Student: A phenylalanine sits on a loop between strands of this target, a DUF2147 domain-containing protein from Fibrisoma.

The target sequence is: MMKIGMLRVLFLCGWSLWGWATGDGNQIVGQWYSEDRNQKYEVFQSGATYSARLIWMAEPNHPDGSPKLDENNPDPAKRRQPLVGMTVFWGLTYRNGSWVNGKTYSPRQGRTADCSVRLRSNNELELTGSVGFVKRSRIWKRA

The starting minibinder, 81 residues long, is: MIAEIRELFIRNPPQFFGNEEFRIIMEKILELLEKLEENGGNDEELKEELERELRILERKASRFLRDMFGDDDEEEEEEEQ

Folding the sequences together gives this model.
């Protein structure tokens, strides 16, 4: 009787970093296009949460050939970084069929908003940003 | 209304907004809310001012979110209608 309880504790400790993040939450993992297909994102798991990075843009450069940079970032050390490679959203936790309590970042404004994600279908990801009671959504298409 | 607005600010404290303009509007709304709570909600001029400031916040937040997703002009026209 007592020996079974000790084995469960050791088993759970060995799995805590790996197994708790894999269930239905991984349905959003993979590559996604913006609805106009001008940008491509990679959604991935980072620890217990989900994040996305911008991996491709149709127009990564300004007309003069220089790369588009994260020049409005509040951290001066990041202002010279290209937009391609930036984190678009992070910190989402999977809960009851949705990905919630995340943040999303606008390089145009250098600002962050709250966000959530749900799947409208296997191939349609709805990203919703919010500021207080104001909400706005975008559809990403699976690549 | 007043309780609902209080809940909104508990979930979205002004310090979480990096935009000074949003923070200033939110602080003004909190100030008006406190005055209305002190008066038991009996001041129509304060109610109208609160509603005006909330409308300004909604417009600016909507524009902020539209620009975040890169689709300014079309969404602004649809929202007005």
């Amino acid at each position: 009787m007592m020996k079974i309880g000790m084995l469960r504790v050791l088993f759970l400790c060995g799995w805590s970093l790996w197994g708790w993040a894999t269930g239905d939450g991984n349905q959003i993992v993979g590559q996604w296009y913006s609805e106009d297909r001008n940008q491509k994102y990679e959604v991935f798991q980072s620890g217990a949460t989900y994040s996305a990075r911008l991996i491709w843009m149709a127009e990564p450069n300004h007309p003069d050939g220089s790369p588009k940079l994260d020049e409005n970032n509040p951290d001066p050390a990041k202002r010279r970084q290209p937009l391609v490679g930036m984190t678009v959203f992070w910190g989402l936790t999977y809960r009851n069929g949705s990905w919630v309590n995340g943040k999303t970042y606008s390089p145009r404004q250098g600002r962050t908003a709250d966000c959530s994600v749900r799947l409208r279908s296997n191939n349609e990801l709805e990203l919703t940003g919010s500021v207080g009671f104001v909400k706005r959504s975008r559809i990403w298409k699976r690549a | 209304m007043i309780a609902e607005i209080r809940e909104l600010f508990i979930r979205n404290p002004p310090q979480f907004f990096g935009n000074e303009e949003f923070r200033i509007i939110m602080e003004k709304i909190l100030e008006l809310l406190e005055k209305l709570e002190e008066n038991g909600g009996n001041d129509e001029e304060l109610k109208e001012e609160l509603e005006r400031e909330l409308r300004i916040l909604e417009r600016k937040a909507s524009r902020f979110l539209r620009d975040m997703f890169g689709d300014d002009d079309e969404e602004e026209e649809e929202e007005e209608q």

How does the binder meet that ring?

Tutor: Its Leu8 and Glu58 touch the ring, the target's Phe133, while its third helix lies along the neighbouring strands. Every structure and binding effect here is computed, not measured. Each candidate carries substitutions in the baseline, the best binder so far.

Student: Is this binder improved by changing methionine 68 to phenylalanine?

Tutor: It appears not; predicted binding is about the same. On helix 3, methionine touches the target's Ser106 and Ala113. The ring also reaches Thr104, Tyr105, Arg111 and Thr112, without evident benefit, so the baseline stays.

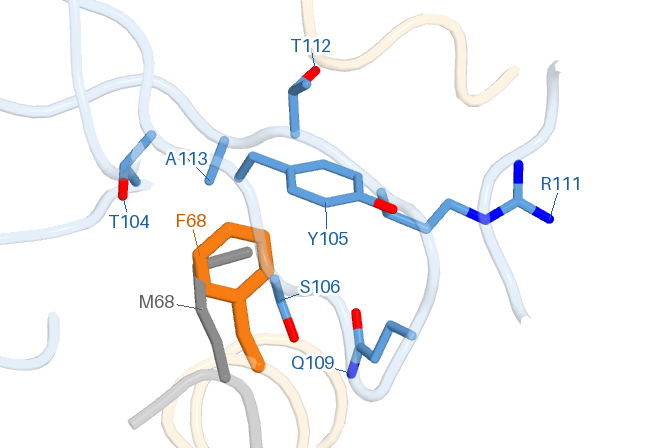
Methionine 68 (gray) to phenylalanine (orange), with target residues including Ser106 and Ala113 in blue. Only one of the repeated predictions is pictured each time, with dashes for its possible hydrogen bonds; the discussion ignores those that don't recur across predictions.

Student: Consider asparagine 19 to tyrosine. Does it raise, lower or preserve binding?

Tutor: It raises predicted binding. This loop residue keeps touching the target's Arg111 and adds a hydrogen bond to Thr112's backbone. A larger, less polar side chain may cover the arginine better. Tyr19 joins the baseline.

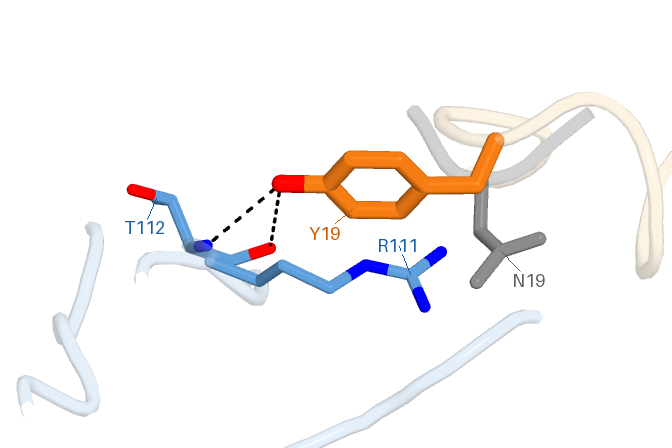
Asparagine 19 to tyrosine by the target's Arg111 and Thr112, with the old binder overlaid on the new pose.

Student: What do leucine 8 to phenylalanine, leucine 54 to isoleucine and methionine 68 to tyrosine together do to complex formation?

Tutor: It is predicted to be strongly disfavoured. In the baseline, Leu8 on helix 1 meets the target's Phe133, Leu54 on helix 3 grazes it, and Met68 touches Thr104, Ser106 and Ala113. The candidate has no reliable placement, and no single substitution can be blamed.

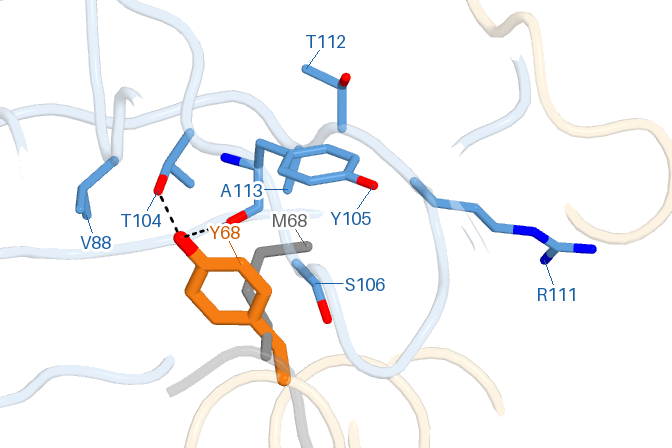
Methionine 68 to tyrosine, with the target's Thr104, Ser106 and Ala113.

Student: How would you rate leucine 65 to phenylalanine?

Tutor: Very harmful, most likely. From helix 3, leucine nestles against the target's Gly129, Ser130, Val131, Val134, Lys135 and Arg136. With phenylalanine, the binder's position becomes uncertain. I infer a snug hollow that cannot take a rigid ring.

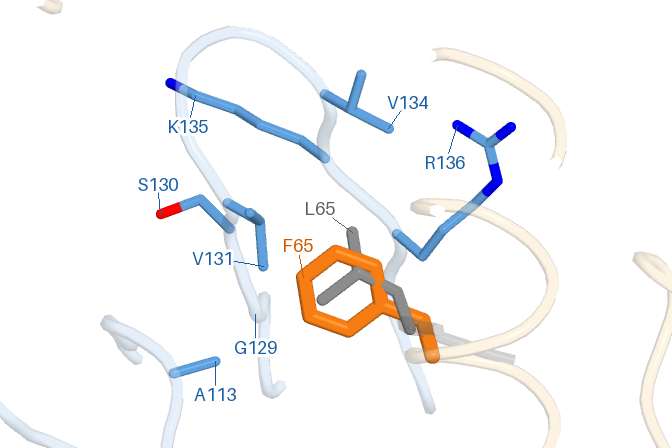
Leucine 65 to phenylalanine, with the target's Gly129, Val131 and Val134.

Student: True or false: isoleucine 56 to arginine would outperform the baseline.

Tutor: False, they are predicted to tie. Neither side chain at this helix 3 position holds a steady contact with the target, which probably explains the tolerance. We keep isoleucine.

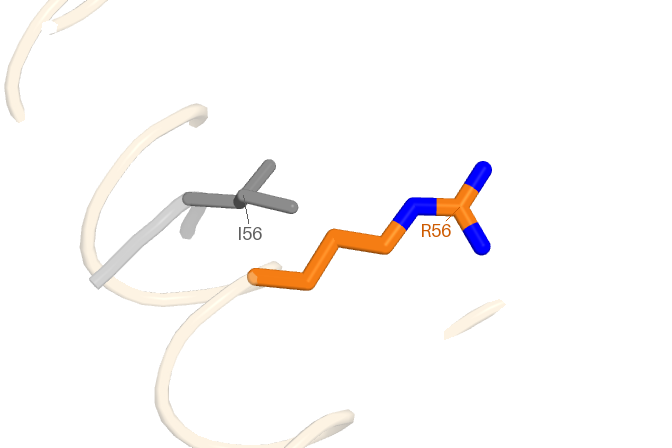
Isoleucine 56 to arginine, with no target residue near enough to show.

Student: Would phenylalanine 64 to serine make it bind any differently?

Tutor: Yes, more weakly, in the prediction. This helix 3 ring rests against the target's Gln109, Arg111 and Val131. Serine gives no dependable pose, presumably being too small and polar to cover the valine and the long side chains beside it.

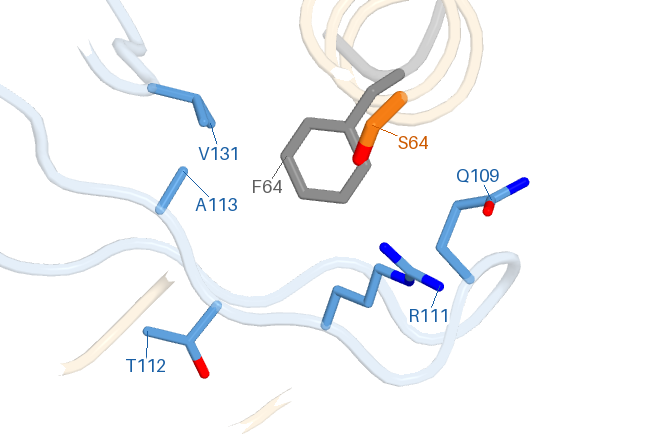
Phenylalanine 64 to serine, with the target's Gln109, Arg111 and Val131.

Student: Is the binder improved by combining phenylalanine 9 to tryptophan, leucine 65 to arginine and aspartate 71 to asparagine?

Tutor: It appears not; predicted binding worsens greatly, with no convincing pose. In the baseline, Phe9 on helix 1 touches the target's Phe133, and loop residue Asp71 forms a salt bridge with its Arg138. Losing that pairing could hurt, as could putting a charge in Leu65's hollow, but the effects cannot be separated.

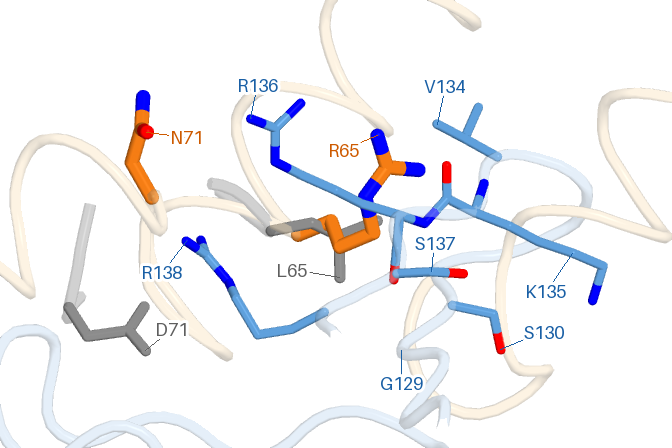
Leucine 65 to arginine and aspartate 71 to asparagine, overlaid on the earlier pose by the target's Arg136 and Arg138.

Student: Consider phenylalanine 22 to tryptophan. What happens to binding?

Tutor: It is predicted to fall. Phe22, on helix 2, leans on the target's Val131. Tryptophan leaves the complex poorly defined, perhaps because its double ring crowds that spot.

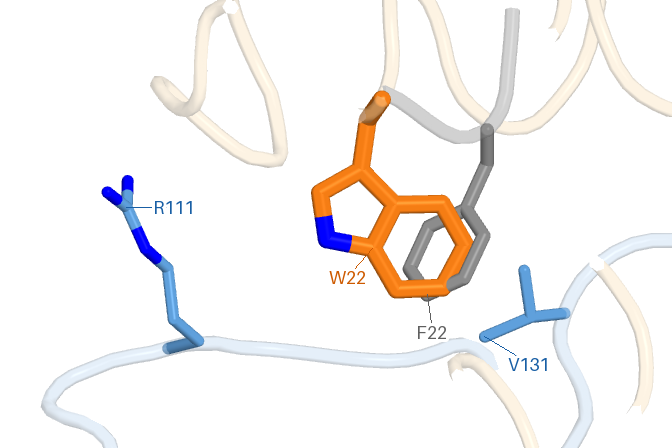
Phenylalanine 22 to tryptophan, with the target's Arg111 and Val131.

Student: Predict how tyrosine 19 to leucine affects complex formation.

Tutor: It should be essentially unaffected. Leucine keeps the contact with the target's Arg111 but loses the hydrogen bond to Thr112, suggesting that covering the arginine matters more than that bond. Tyr19 stays.

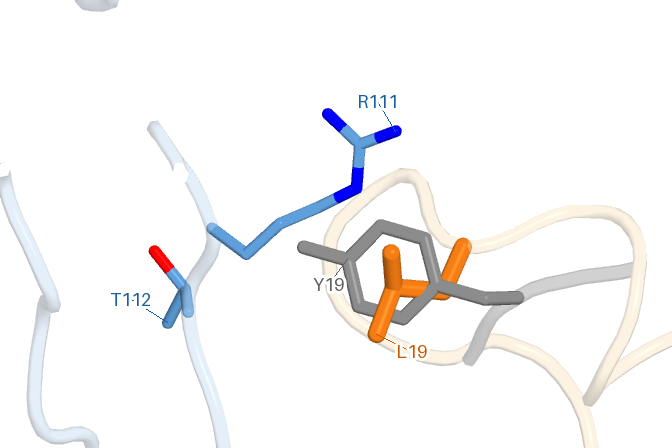
Tyrosine 19 to leucine, with the target's Arg111 and Thr112.

Student: How does leucine 8 to methionine rate?

Tutor: Neutral, most likely. Both touch the target's Phe133, and their similar size and greasiness may make them interchangeable. Leu8 remains.

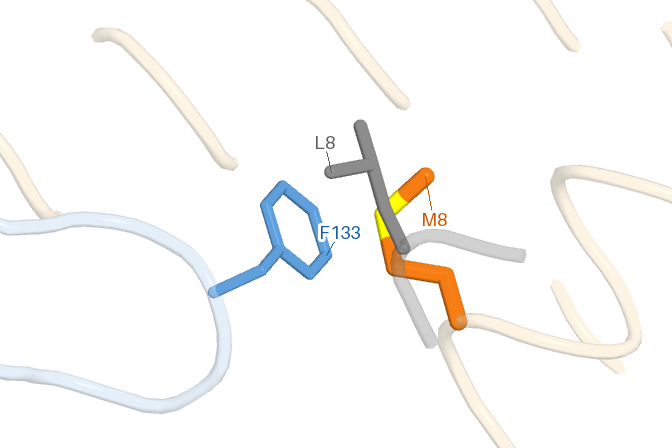
Leucine 8 to methionine, beside the target's Phe133.

Student: True or false: asparagine 12 to tyrosine, serine 62 to alanine and methionine 68 to phenylalanine together would beat the baseline.

Tutor: True, by a wide predicted margin, and all three are carried forward. Loop residue 12 still touches the target's Gly132 and Phe133, now with an aromatic ring. Position 62, on helix 3, still only brushes Val134. Phe68 adds the target's Tyr105, Gln109 and Thr112 to methionine's contacts, plus a backbone hydrogen bond to Ser106. Elsewhere, the binder's Phe16 gains a backbone hydrogen bond with the target's Gly132, and its Phe17 settles against Val131 and Gly132. Phe68 alone tied earlier, so credit belongs to the combination.

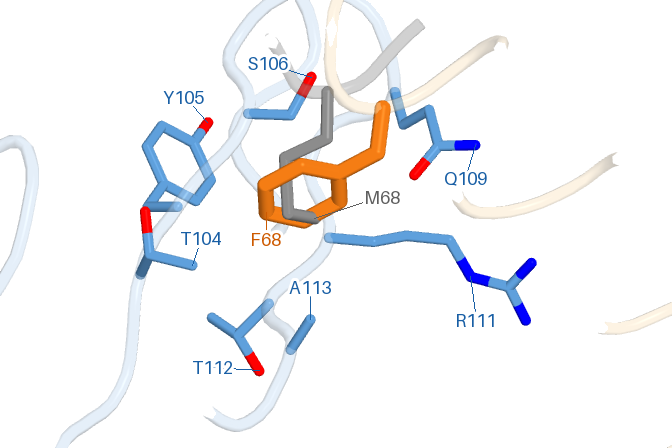
Methionine 68 to phenylalanine, with the target's Tyr105, Ser106, Gln109 and Thr112.

Student: Would methionine 26 to alanine change binding?

Tutor: Yes, it is predicted to bind more strongly, and Ala26 enters the baseline. Neither residue at this helix 2 position steadily touches the target. The binder's Leu54 now meets the target's Phe133, hinting at repacking, but the contacts do not really explain the gain.

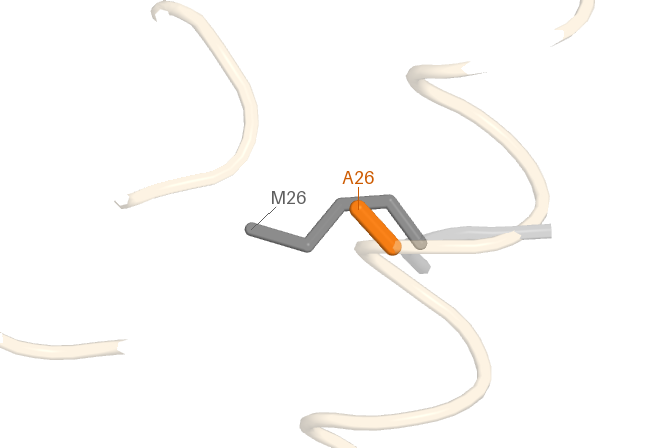
Methionine 26 to alanine, with no target residue within drawing range.

Student: Is the binder improved by leucine 8 to tryptophan, phenylalanine 16 to glutamate and glutamate 21 to tyrosine together?

Tutor: It appears not; predicted binding is much weaker. Trp8 still touches the target's Phe133. Loop residue 16 loses its backbone hydrogen bond with Gly132 and now skims the target's like-charged Asp114. On helix 2, Tyr21 gives up glutamate's salt bridge with the target's Arg111. Any of these substitutions might contribute.

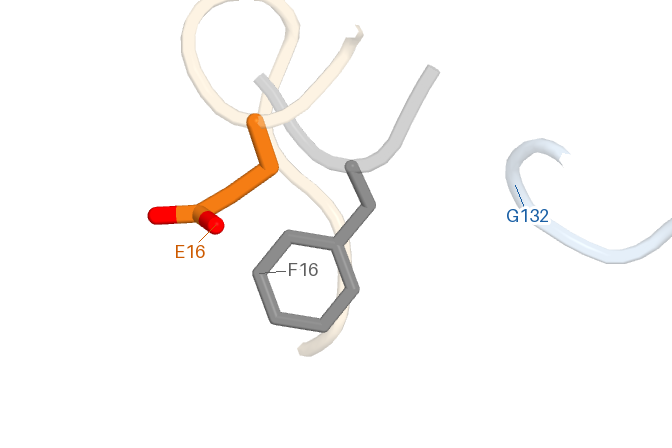
Phenylalanine 16 to glutamate, with the target's Gly132.

Student: Consider phenylalanine 17 to isoleucine. Which way does binding go?

Tutor: Down, by the prediction. This loop ring covers the target's Val131, Gly132 and Phe133, whereas isoleucine only grazes the first two. The binder's Phe16 also loses its hydrogen bond, so the flat ring may hold the two loops together.

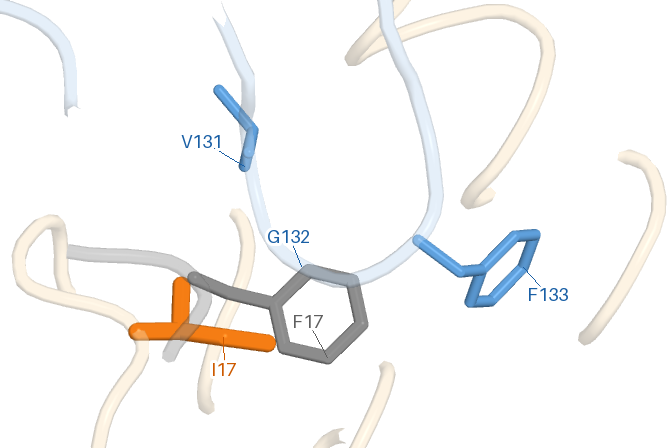
Phenylalanine 17 to isoleucine, with the target's Val131, Gly132 and Phe133.

Student: What do you predict for leucine 8 to phenylalanine, leucine 65 to glutamine and phenylalanine 68 to methionine together?

Tutor: Complex formation is predicted to be heavily disfavoured, and no trustworthy pose emerges. Leu8's contact with the target's Phe133 and Phe68's spread around Ser106 are both at stake. Polar glutamine probably suits Leu65's hollow poorly, though it is not tested alone.

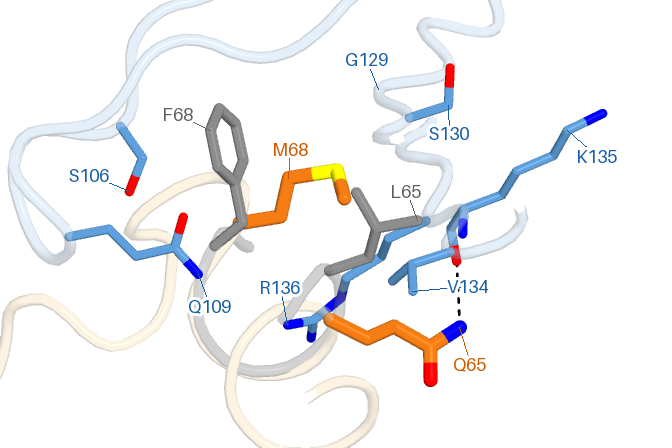
Phenylalanine 68 to methionine and leucine 65 to glutamine, with the target's Ser106, Gly129 and Val134.

Student: How would you rate leucine 54 to arginine?

Tutor: Neutral, most likely. Arginine loses leucine's contact with the target's Phe133, while the binder's Asp67 gains a salt bridge to the target's Arg108 and a hydrogen bond to Gln109. Either these compensate or the leucine contact matters little. Leu54 stays.

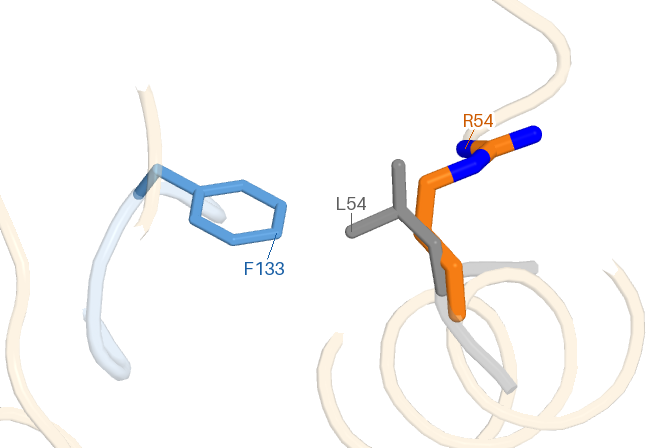
Leucine 54 to arginine, with the target's Phe133.

Student: Which design comes out best overall?

Tutor: The one carrying Tyr12, Tyr19, Ala26, Ala62 and Phe68. It is predicted to bind far better than the start, with a confidently modelled interface.

Its sequence is: MIAEIRELFIRYPPQFFGYEEFRIIAEKILELLEKLEENGGNDEELKEELERELRILERKAARFLRDFFGDDDEEEEEEEQ

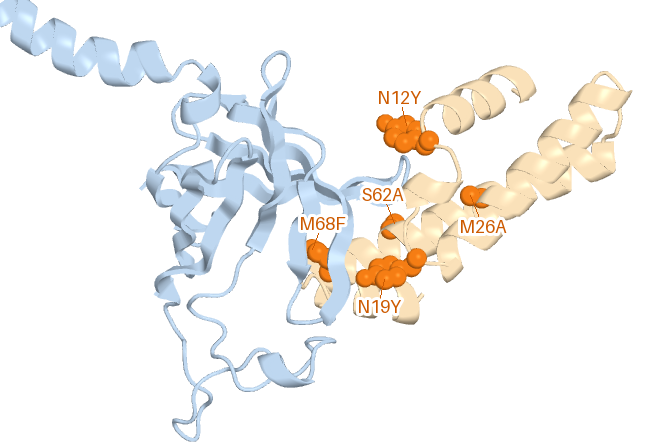
The final complex, with the target pale blue, the binder pale orange and the changed side chains as orange spheres.

Student: What does this target want from a binder?

Tutor: The predictions favour nonpolar cover for the target's Val131 to Val134 stretch. That means leucine at binder position 65, phenylalanines at 17, 22 and 64, and leucine or methionine at 8. Tyrosine or leucine at 19 suits the target's Arg111. Tyr12, Ala62 and Phe68 are favoured as a set, and alanine at 26 for unclear reasons. Acidic binder residues at 21, 71, 72 and 74 pair with the target's arginines, though none is tested alone.

The predictions argue against enlarging Phe22, shrinking Phe64, trading Phe17 for a branched side chain, or replacing Leu65 with a ring or, less certainly, a polar or charged residue.